# Mutations in a minibinder against a Bacteroidota response regulator receiver protein

The starting design was a 76-residue minibinder that laid one face of its β-sheet across the helices of a response regulator receiver protein from Bacteroidota. All structures and mutation effects described here were computed predictions, not measurements.

Target sequence: MDTLNILLVEDNESDILITQEILNQRSGLTILNSVTSAEEAILYLSKRGPFLFAEKPEVILLDLNLPKSDGFAVLVEVKSTTELMDIPVIILTSSSCDYDKEFAMKNGADLYLEKPLELHVMDQFLTERKANEDILLLNANHHKDFFCRPLS

Starting sequence: QYEKVDKDDPDLFLVLEKIKDEGPDEFFYRGDDVAAFAYKLGDDEWSIAVNKDGNFYKFYYDLKDDELYLIDVIRR

Co-folded model of the target and the binder:
Amino acid sequence: MDTLNILLVEDNESDILITQEILNQRSGLTILNSVTSAEEAILYLSKRGPFLFAEKPEVILLDLNLPKSDGFAVLVEVKSTTELMDIPVIILTSSSCDYDKEFAMKNGADLYLEKPLELHVMDQFLTERKANEDILLLNANHHKDFFCRPLS
Amino acid sequence: QYEKVDKDDPDLFLVLEKIKDEGPDEFFYRGDDVAAFAYKLGDDEWSIAVNKDGNFYKFYYDLKDDELYLIDVIRR
């Protein structure tokens, strides 16, 4: 049974509940944990404070519109940390501003989505990402490409 | 393991000045070609994550001794 562990960085209670309800429609087991600030997200990802027993998420859903902290901080921290950089960061936000999208993609966002979460879009992205990991593993075993390095 | 680095880079200078001015325990800096996130690890210890032109840098800053160390570089 495949379990998908998701960290949601979101301060709006209604949006957390909506995202949870959407994720409850997935086949398979999905575990959603949420934090409401950049500081909490970093504590979670580093397993500190109240998050000592947190499991490393397989996906981060990140809202850029956090009224008490800058959501981009989480993105830059994840992508600058060797142990975390391979976790896909999916921006999930109510903003359609081109500047925020360009800035997010420049700073390593893996996908940019507007709320509410479209489950099929996320699942297709994760499936394609998994397939690419499998292709890179096959190429490393084939010794075809000097750039063949395992991602995992 | 840590490599000491030059603090005179203009993008880092503004981040380090904000740390020294007894500002918040974390902040995000957004410039033209740089994004930086700084946060306190301890009383005089800071982590600084930087994206400059698609390359990600992680620094450790010792505020007591005013010394900056490069921990990691992740190029894209």

The binder's Phe28 and Phe37 covered a largely nonpolar patch around the target's Ala73, and its Phe56 and Ile74 lay against the target's Ser80. Polar contacts surrounded them, including those from the binder's Tyr39 and Lys58 to the target's Glu77. Each design was made from the best sequence so far, called the template, and compared with it.

## Design 1: arginine in place of Glu26

Arginine replaced the binder's Glu26, on strand 2, which sat near the like charge of the target's Glu39. When introduced into this binder, the mutation was predicted to impair binding, and it was dropped.

Arg26 lay against the target's Glu39 and formed a salt bridge with its Asp70. These apparently favorable contacts did not explain the loss.

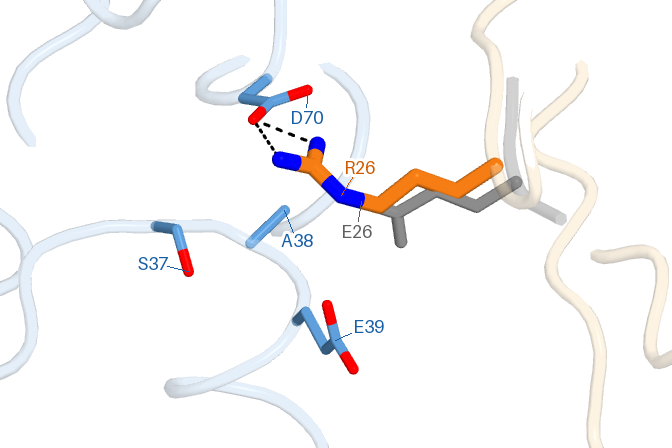
Arginine (orange) in place of the binder's Glu26 (gray), with target residues Ser37, Ala38, Glu39 and Asp70 in blue. Each close-up shows one of several predicted models, with close polar atoms joined by dashes; the description keeps to bonds found in a majority of the models.

## Design 2: methionine in place of Arg30, histidine in place of Phe56

The binder's Arg30, on strand 2, paired with the target's Asp70 and touched its Phe72 and Phe103. The binder's Phe56, on strand 5, rested on the target's Lys79, Ser80 and Asn107. Methionine and histidine at these positions seemed to hurt predicted binding severely, so the template stayed.

The binder could not be placed reliably. Losing either the salt bridge or the nonpolar ring may have been responsible.

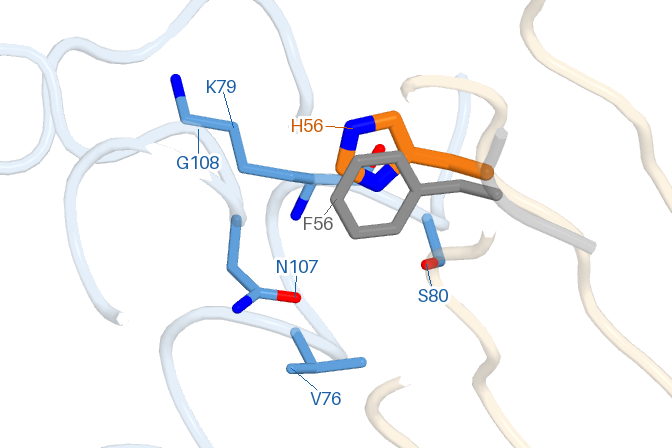
Histidine in place of the binder's Phe56, with target residues Val76, Lys79, Ser80 and Asn107.

## Design 3: arginine in place of Ala35, tyrosine in place of Phe56

Arginine replaced the binder's Ala35, on strand 3, which only grazed the target's Val76, Phe103 and Asn107. Tyrosine added a hydroxyl to the binder's Phe56, beside the target's Ser80. The expected effect on affinity was strongly detrimental, and neither mutation was kept.

No dependable model of the complex emerged. A long charged side chain may not have fitted in alanine's space, or the hydroxyl may have been costly to bury.

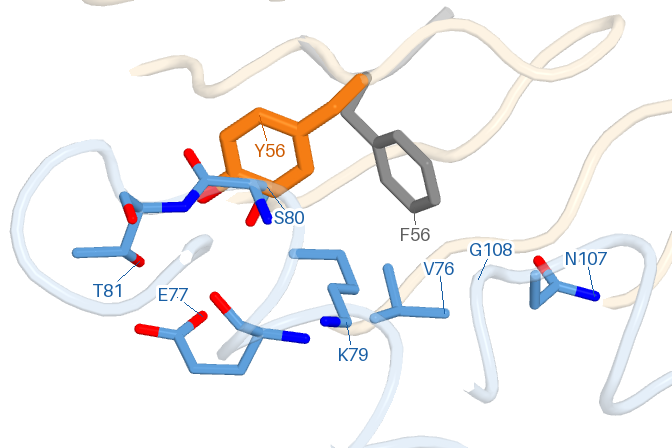
Tyrosine in place of the binder's Phe56, laid onto the template's pose, with target residues including Lys79, Ser80 and Asn107.

## Design 4: tyrosine in place of Phe28, aspartate in place of Phe56

The binder's Phe28, on strand 2, nestled among the target's Asp70, Phe72, Ala73, Val76 and Phe103, while the binder's Phe56 covered the target's Lys79, Ser80 and Asn107. The sequence containing tyrosine and aspartate there was predicted to bind far more loosely and was set aside.

Its position on the target was uncertain. Both mutations put polar groups where phenyl rings had packed, and either could have carried a penalty for shedding water.

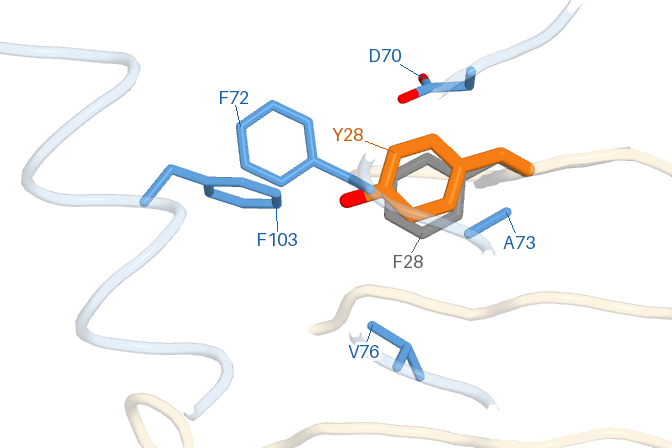
Tyrosine in place of the binder's Phe28, laid onto the template's pose, with target residues Asp70, Phe72, Ala73, Val76 and Phe103.

## Design 5: phenylalanine in place of Glu26, serine in place of Ala49

Phenylalanine replaced the binder's Glu26, near the target's Glu39, and serine replaced the binder's Ala49, on strand 4, which touched the target's Val76. The pair was worth a look, because it improved predicted binding. This design became the template.

Phe26 packed against the target's Ala38 and Glu39, Ser49 hydrogen-bonded to the target's Glu77 and Ser80, and the binder's Lys58 gained packing on the target's Thr81. Trading charge repulsion for packing may have helped, as may the hydrogen bonds; this design did not separate them.

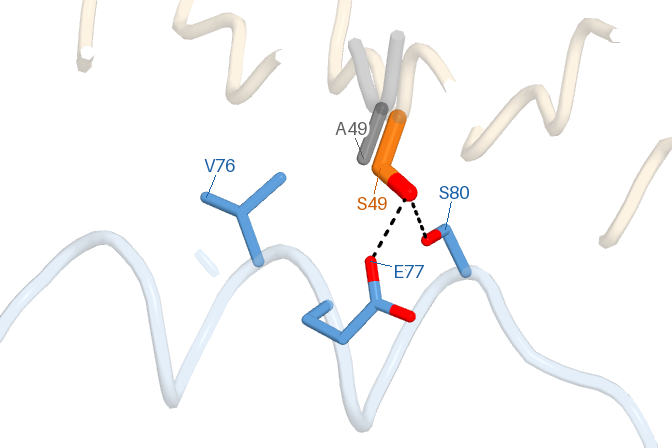
Serine in place of the binder's Ala49, with target residues Val76, Glu77 and Ser80.

## Design 6: valine in place of Phe37

The binder's Phe37, on strand 3, contacted the target's Ile42, Ala73 and Glu77. When introduced here, valine improved computed binding, and it was carried forward.

Val37 still met the target's Ala73 and Glu77 but gave up its Ile42, while the binder's Phe26 now reached the target's Ile42 and Ala73. The smaller side chain, well suited to a β-strand, probably made room for the neighboring ring.

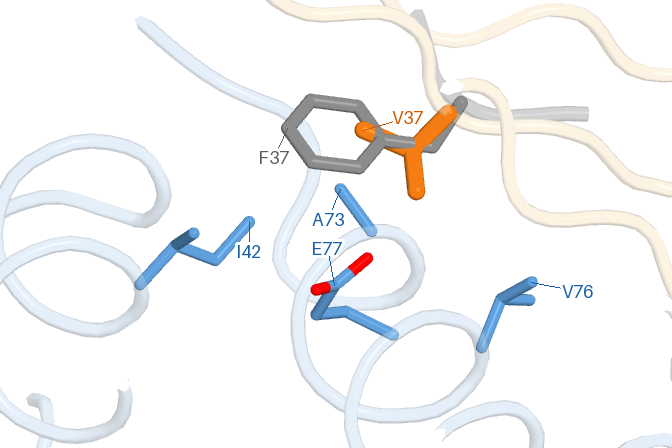
Valine in place of the binder's Phe37, with target residues Ile42, Ala73, Val76 and Glu77.

## Design 7: methionine in place of Phe26, glutamate in place of Asp72

The binder's Phe26 spanned the target's Ala38, Glu39, Ile42 and Ala73, and the binder's Asp72, on strand 6, hydrogen-bonded to the target's Thr82. Methionine and glutamate there seemed not to matter for predicted binding, and the template stayed.

Met26 kept the ring's partners except the target's Ala73, and Glu72 bonded to both side chain and backbone of the target's Thr82. Each apparently preserved the chemistry its site needed.

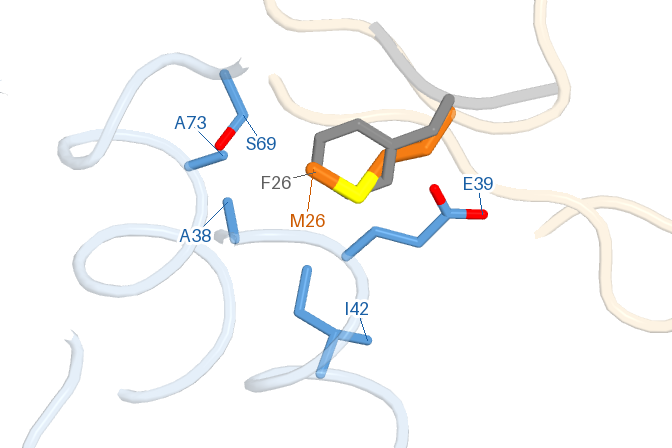
Methionine in place of the binder's Phe26, with target residues Ala38, Glu39, Ile42 and Ala73.

## Design 8: lysine in place of Tyr39, leucine in place of Ile74

The binder's Tyr39, on strand 3, lay on the target's Ile42 and Glu77, hydrogen-bonding to the latter. The binder's Ile74, on strand 6, touched the target's Ser80 and Met85. The predicted effect of lysine and leucine on affinity was strongly detrimental, and both were discarded.

Lys39 still touched the target's Ile42 and formed a salt bridge with its Glu77, and Leu74 added the target's Thr81. However, the binder shifted, losing packing between its Phe28 and the target's Phe103, and between its Lys58 and the target's Thr81. Side-chain shape at one or both sites may have held the sheet in position.

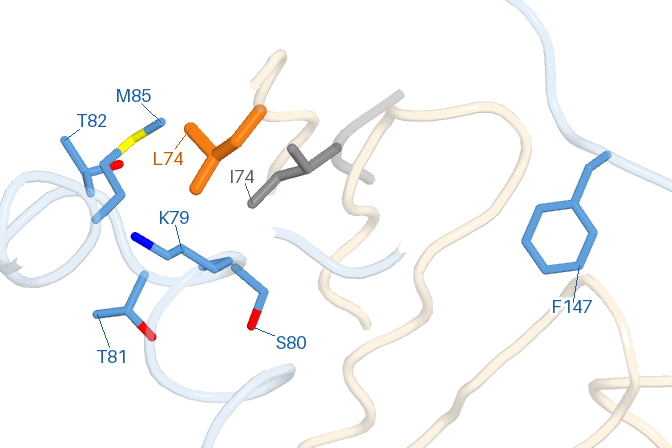
Leucine in place of the binder's Ile74, with target residues including Ser80, Thr81 and Met85.

## Design 9: serine in place of Gly23

The binder's Gly23 sat in a loop without lasting target contact. The sequence containing serine there was modelled to bind about as tightly and was not adopted.

Ser23 also stayed clear of the target. The binder's Arg30 picked up the target's Tyr99 while the binder's Phe28 lost the target's Phe103, changes that may have offset each other.

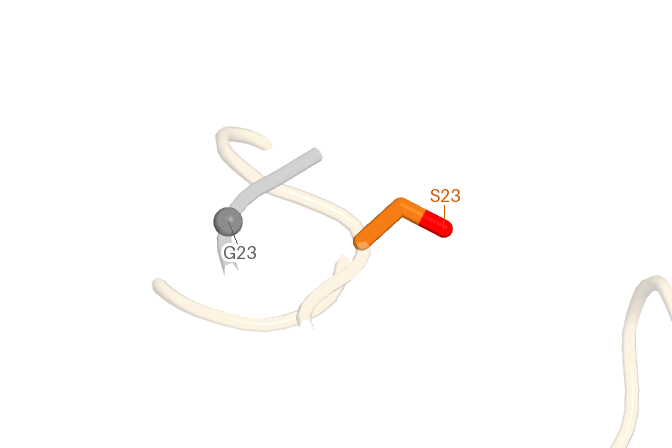
Serine in place of the binder's Gly23, with the old binder laid onto the new pose and no target residue near enough to draw.

## Design 10: phenylalanine in place of Glu3, isoleucine in place of Val73

The binder's Glu3, on strand 1, had no stable target partner, and its Val73, on strand 6, just brushed the target's Phe147. Phenylalanine and isoleucine there did not appreciably move predicted binding, so the template stayed.

Neither new side chain held a contact, so the added hydrophobic surface presumably went unused.

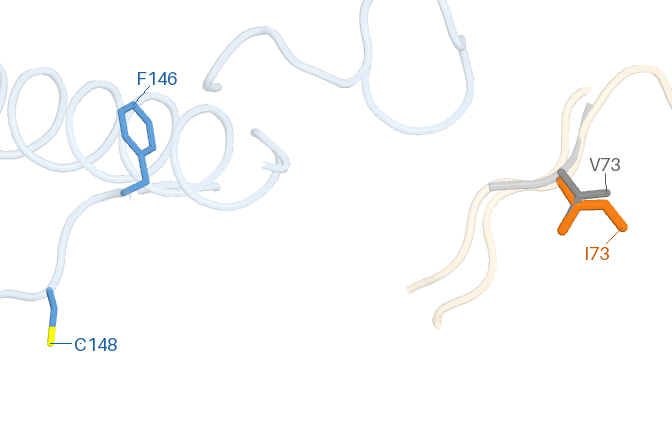
Isoleucine in place of the binder's Val73, with target residues Phe146 and Cys148.

## Design 11: alanine in place of Ser49, glutamine in place of Val73

The binder's Ser49, bonded to the target's Glu77 and Ser80, reverted to alanine, and glutamine replaced the binder's Val73 at the fringe of the target's Phe147. When introduced together, the mutations had essentially no predicted effect and were not kept.

Ala49 returned to the target's Val76, and Gln73 found no lasting partner. The binder's Arg30 gained a hydrogen bond to the target's Tyr99, while the binder's Lys58 lost packing on the target's Thr81. Serine thus looked dispensable, hinting, without isolating it, that Phe26 had mattered more in design 5.

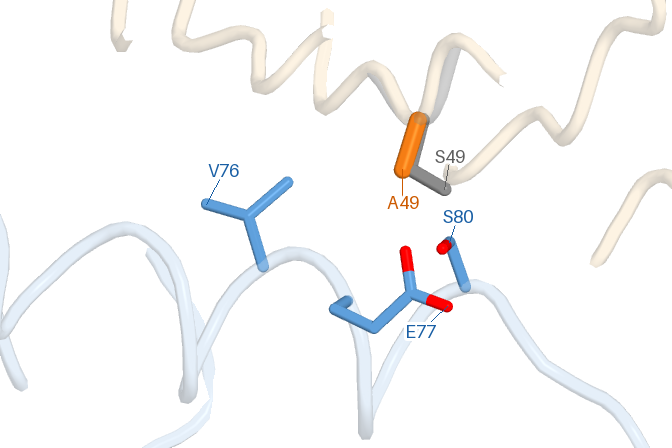
Alanine in place of the binder's Ser49, with target residues Val76, Glu77 and Ser80.

## Design 12: asparagine in place of Arg30, tyrosine in place of Asn51

In this template, the binder's Arg30 leaned on the target's Phe103. The binder's Asn51, on strand 4, hydrogen-bonded to the target's Asn107 and Lys106 backbone. Asparagine and tyrosine there seemed to hurt predicted binding and were dropped.

Asn30 made no sustained contact. Tyr51 packed against the target's Val76 and Asn107 and kept the bond to Asn107, but not that to Lys106. Nearby packing rearranged: the binder's Ala35 and Phe56 gained the target's Phe72 and Val76, respectively, while the binder's Phe26, Phe28 and Phe56 lost the target's Ala73, Phe103 and Asn107. The losses apparently outweighed the gains.

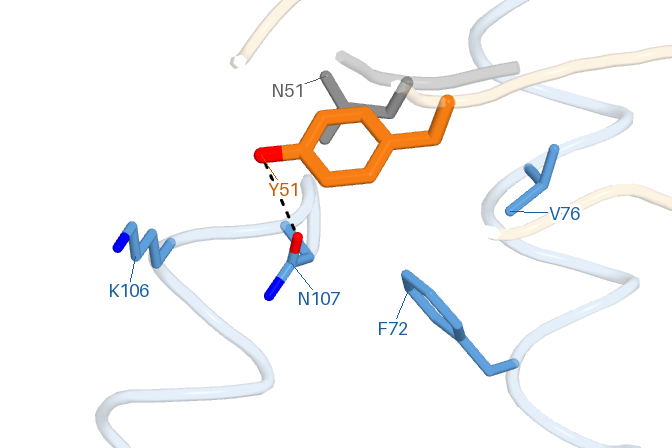
Tyrosine in place of the binder's Asn51, with target residues Phe72, Val76, Lys106 and Asn107.

## Design 13: serine in place of Asn51, asparagine in place of Leu70

Serine replaced the binder's Asn51, partner of the target's Lys106 and Asn107, and asparagine replaced the binder's Leu70, on strand 6, which lacked a regular target contact. No effect on affinity was expected from the computation, and the template stayed.

Ser51 bonded to the target's Asn107 and touched its Val76, while the binder's Asn70 remained unengaged. The backbone bond to the target's Lys106 therefore seemed replaceable.

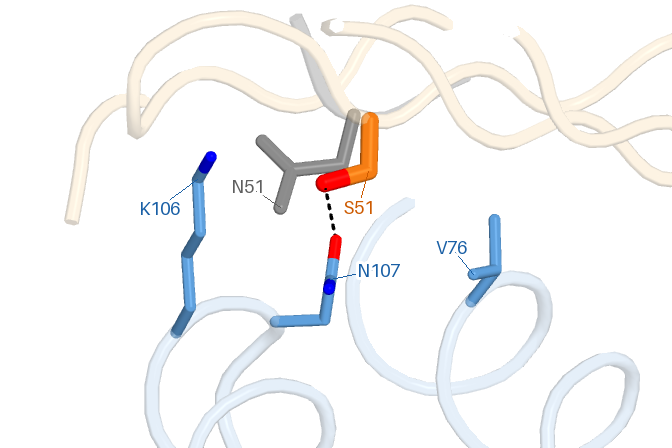
Serine in place of the binder's Asn51, with target residues Val76, Lys106 and Asn107.

## Design 14: leucine in place of Glu3

The binder's Glu3 had no persistent hold on the target. The sequence containing leucine there was predicted to bind with much the same tightness and was not carried forward.

Leu3, like phenylalanine earlier, seemingly found nothing to pack against. The binder's Arg30 gained a hydrogen bond to the target's Tyr99 without evident benefit.

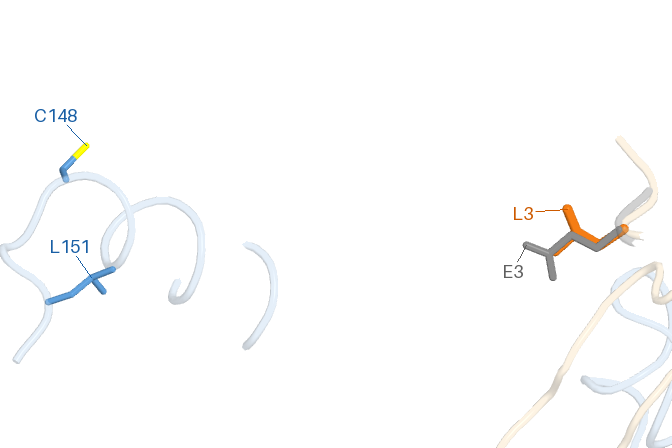
Leucine in place of the binder's Glu3, with target residues Cys148 and Leu151.

## Design 15: methionine in place of Lys40, glycine in place of Asp44

The binder's Lys40, on strand 3, skimmed the target's Arg48, and the binder's Asp44 lay in a loop off the interface. Methionine and glycine there left predicted binding about where it was, and the template stayed.

Met40 made the same glancing contact and Gly44 none of note, suggesting that both sites were peripheral.

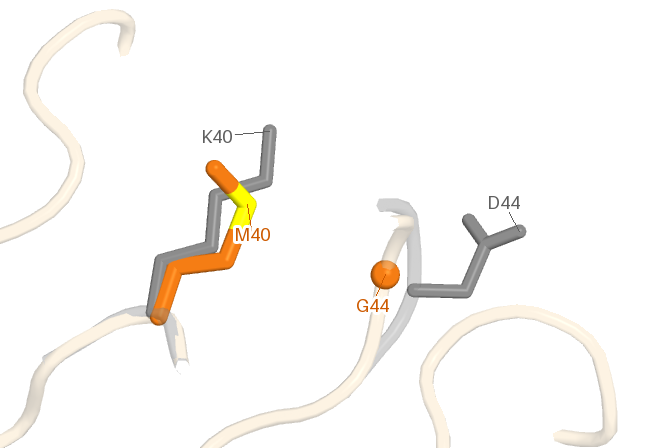
Methionine in place of the binder's Lys40 and glycine in place of its Asp44, with no target residue near enough to draw.

## Design 16: isoleucine in place of Arg30, glutamate in place of Phe56

The binder's Arg30 touched the target's Phe103, and the binder's Phe56 lay across the target's Lys79, Ser80 and Asn107. When introduced there, isoleucine and glutamate greatly impaired predicted binding and were rejected.

The binder had no trustworthy placement. Every design lacking Phe56 had fared this way, which suggested that the ring was an anchor, although each also carried another mutation.

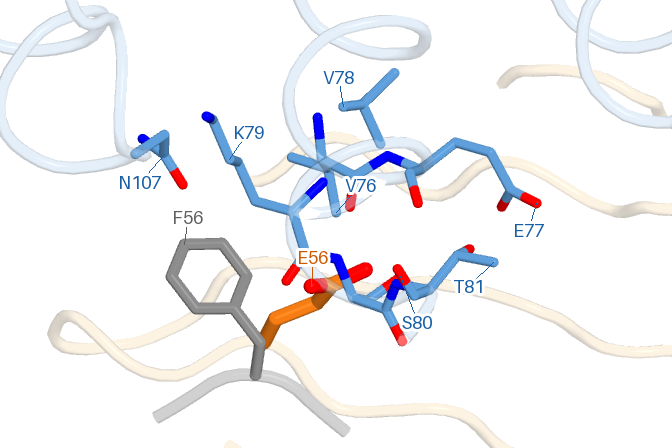
Glutamate in place of the binder's Phe56, laid onto the template's pose, with target residues including Lys79, Ser80 and Asn107.

## Design 17: proline in place of Lys7, glutamate in place of Asp8

The binder's Lys7 ended strand 1 and its Asp8 began the following loop, neither in steady contact with the target. Proline and glutamate there seemed to help predicted binding, and both were kept.

Pro7 lightly touched the target's Phe147. Glu8 made a main-chain hydrogen bond with that residue and packed against the target's Arg149, forming a salt bridge. The binder shifted, its Arg30 gaining a hydrogen bond to the target's Tyr99 and its Ser49 losing the bond to the target's Ser80. Glutamate's longer reach, proline's stiffening of the backbone, or both may have helped engage the target's C-terminal segment.

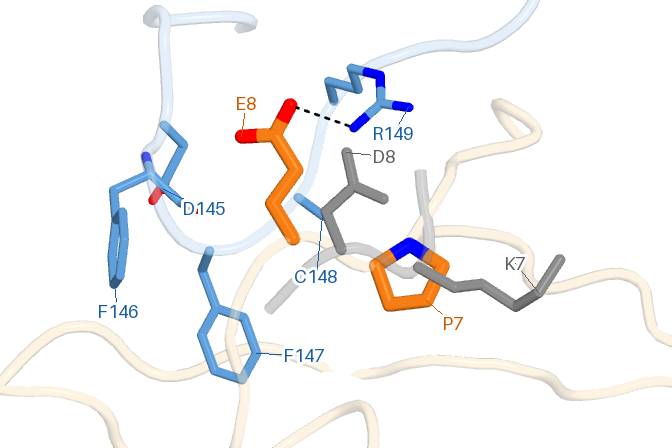
Proline in place of the binder's Lys7 and glutamate in place of its Asp8, with the old binder laid onto the new pose and target residues Asp145 to Arg149.

## The final design

Design 17 was the best overall, with a confidently modelled interface and far better predicted binding than the start. It carried the new residues Pro7, Glu8, Phe26, Val37 and Ser49.

Final sequence: QYEKVDPEDPDLFLVLEKIKDEGPDFFFYRGDDVAAVAYKLGDDEWSISVNKDGNFYKFYYDLKDDELYLIDVIRR

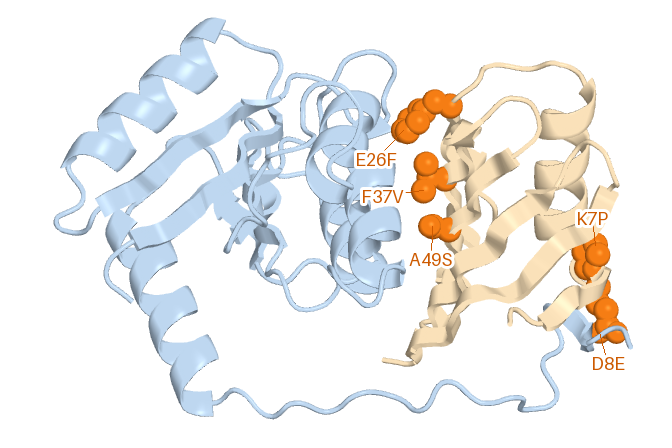
The final complex, with the target pale blue, the binder pale orange and the side chains that differ from the start as orange spheres.

## What the predictions favored

Against the target's helices, the predictions favored nonpolar packing from the binder's sheet: phenylalanine, or apparently methionine, at position 26, a small valine beside it at 37, and phenylalanines retained at 28 and 56. The binder's Tyr39 and Lys58 supplied polar partners for the target's Glu77, the binder's Ile74 covered the target's Ser80 and Met85, and the binder's Arg30 reached the target's Tyr99 and Phe103. Binder position 49 accepted alanine or serine, 51 a small hydrogen-bonding residue, and 72 either acid.

The best model also engaged the target's C-terminal segment. The binder's Lys4, Asp6, Glu8 and Asp9 bonded to it backbone to backbone, the acidic Asp6 and Glu8 paired with the target's Arg149, and binder residues including Leu12, Val50, Tyr57 and Phe59 surrounded the target's Phe147.

The predictions disfavored arginine at binder position 26 and, on evidence from paired mutations only, more polar replacements for Phe56 and changes to Phe28, Ala35, Arg30, Tyr39 or Ile74. New salt bridges did not guarantee a gain, and hydrophobic side chains added outside the contact surface brought none.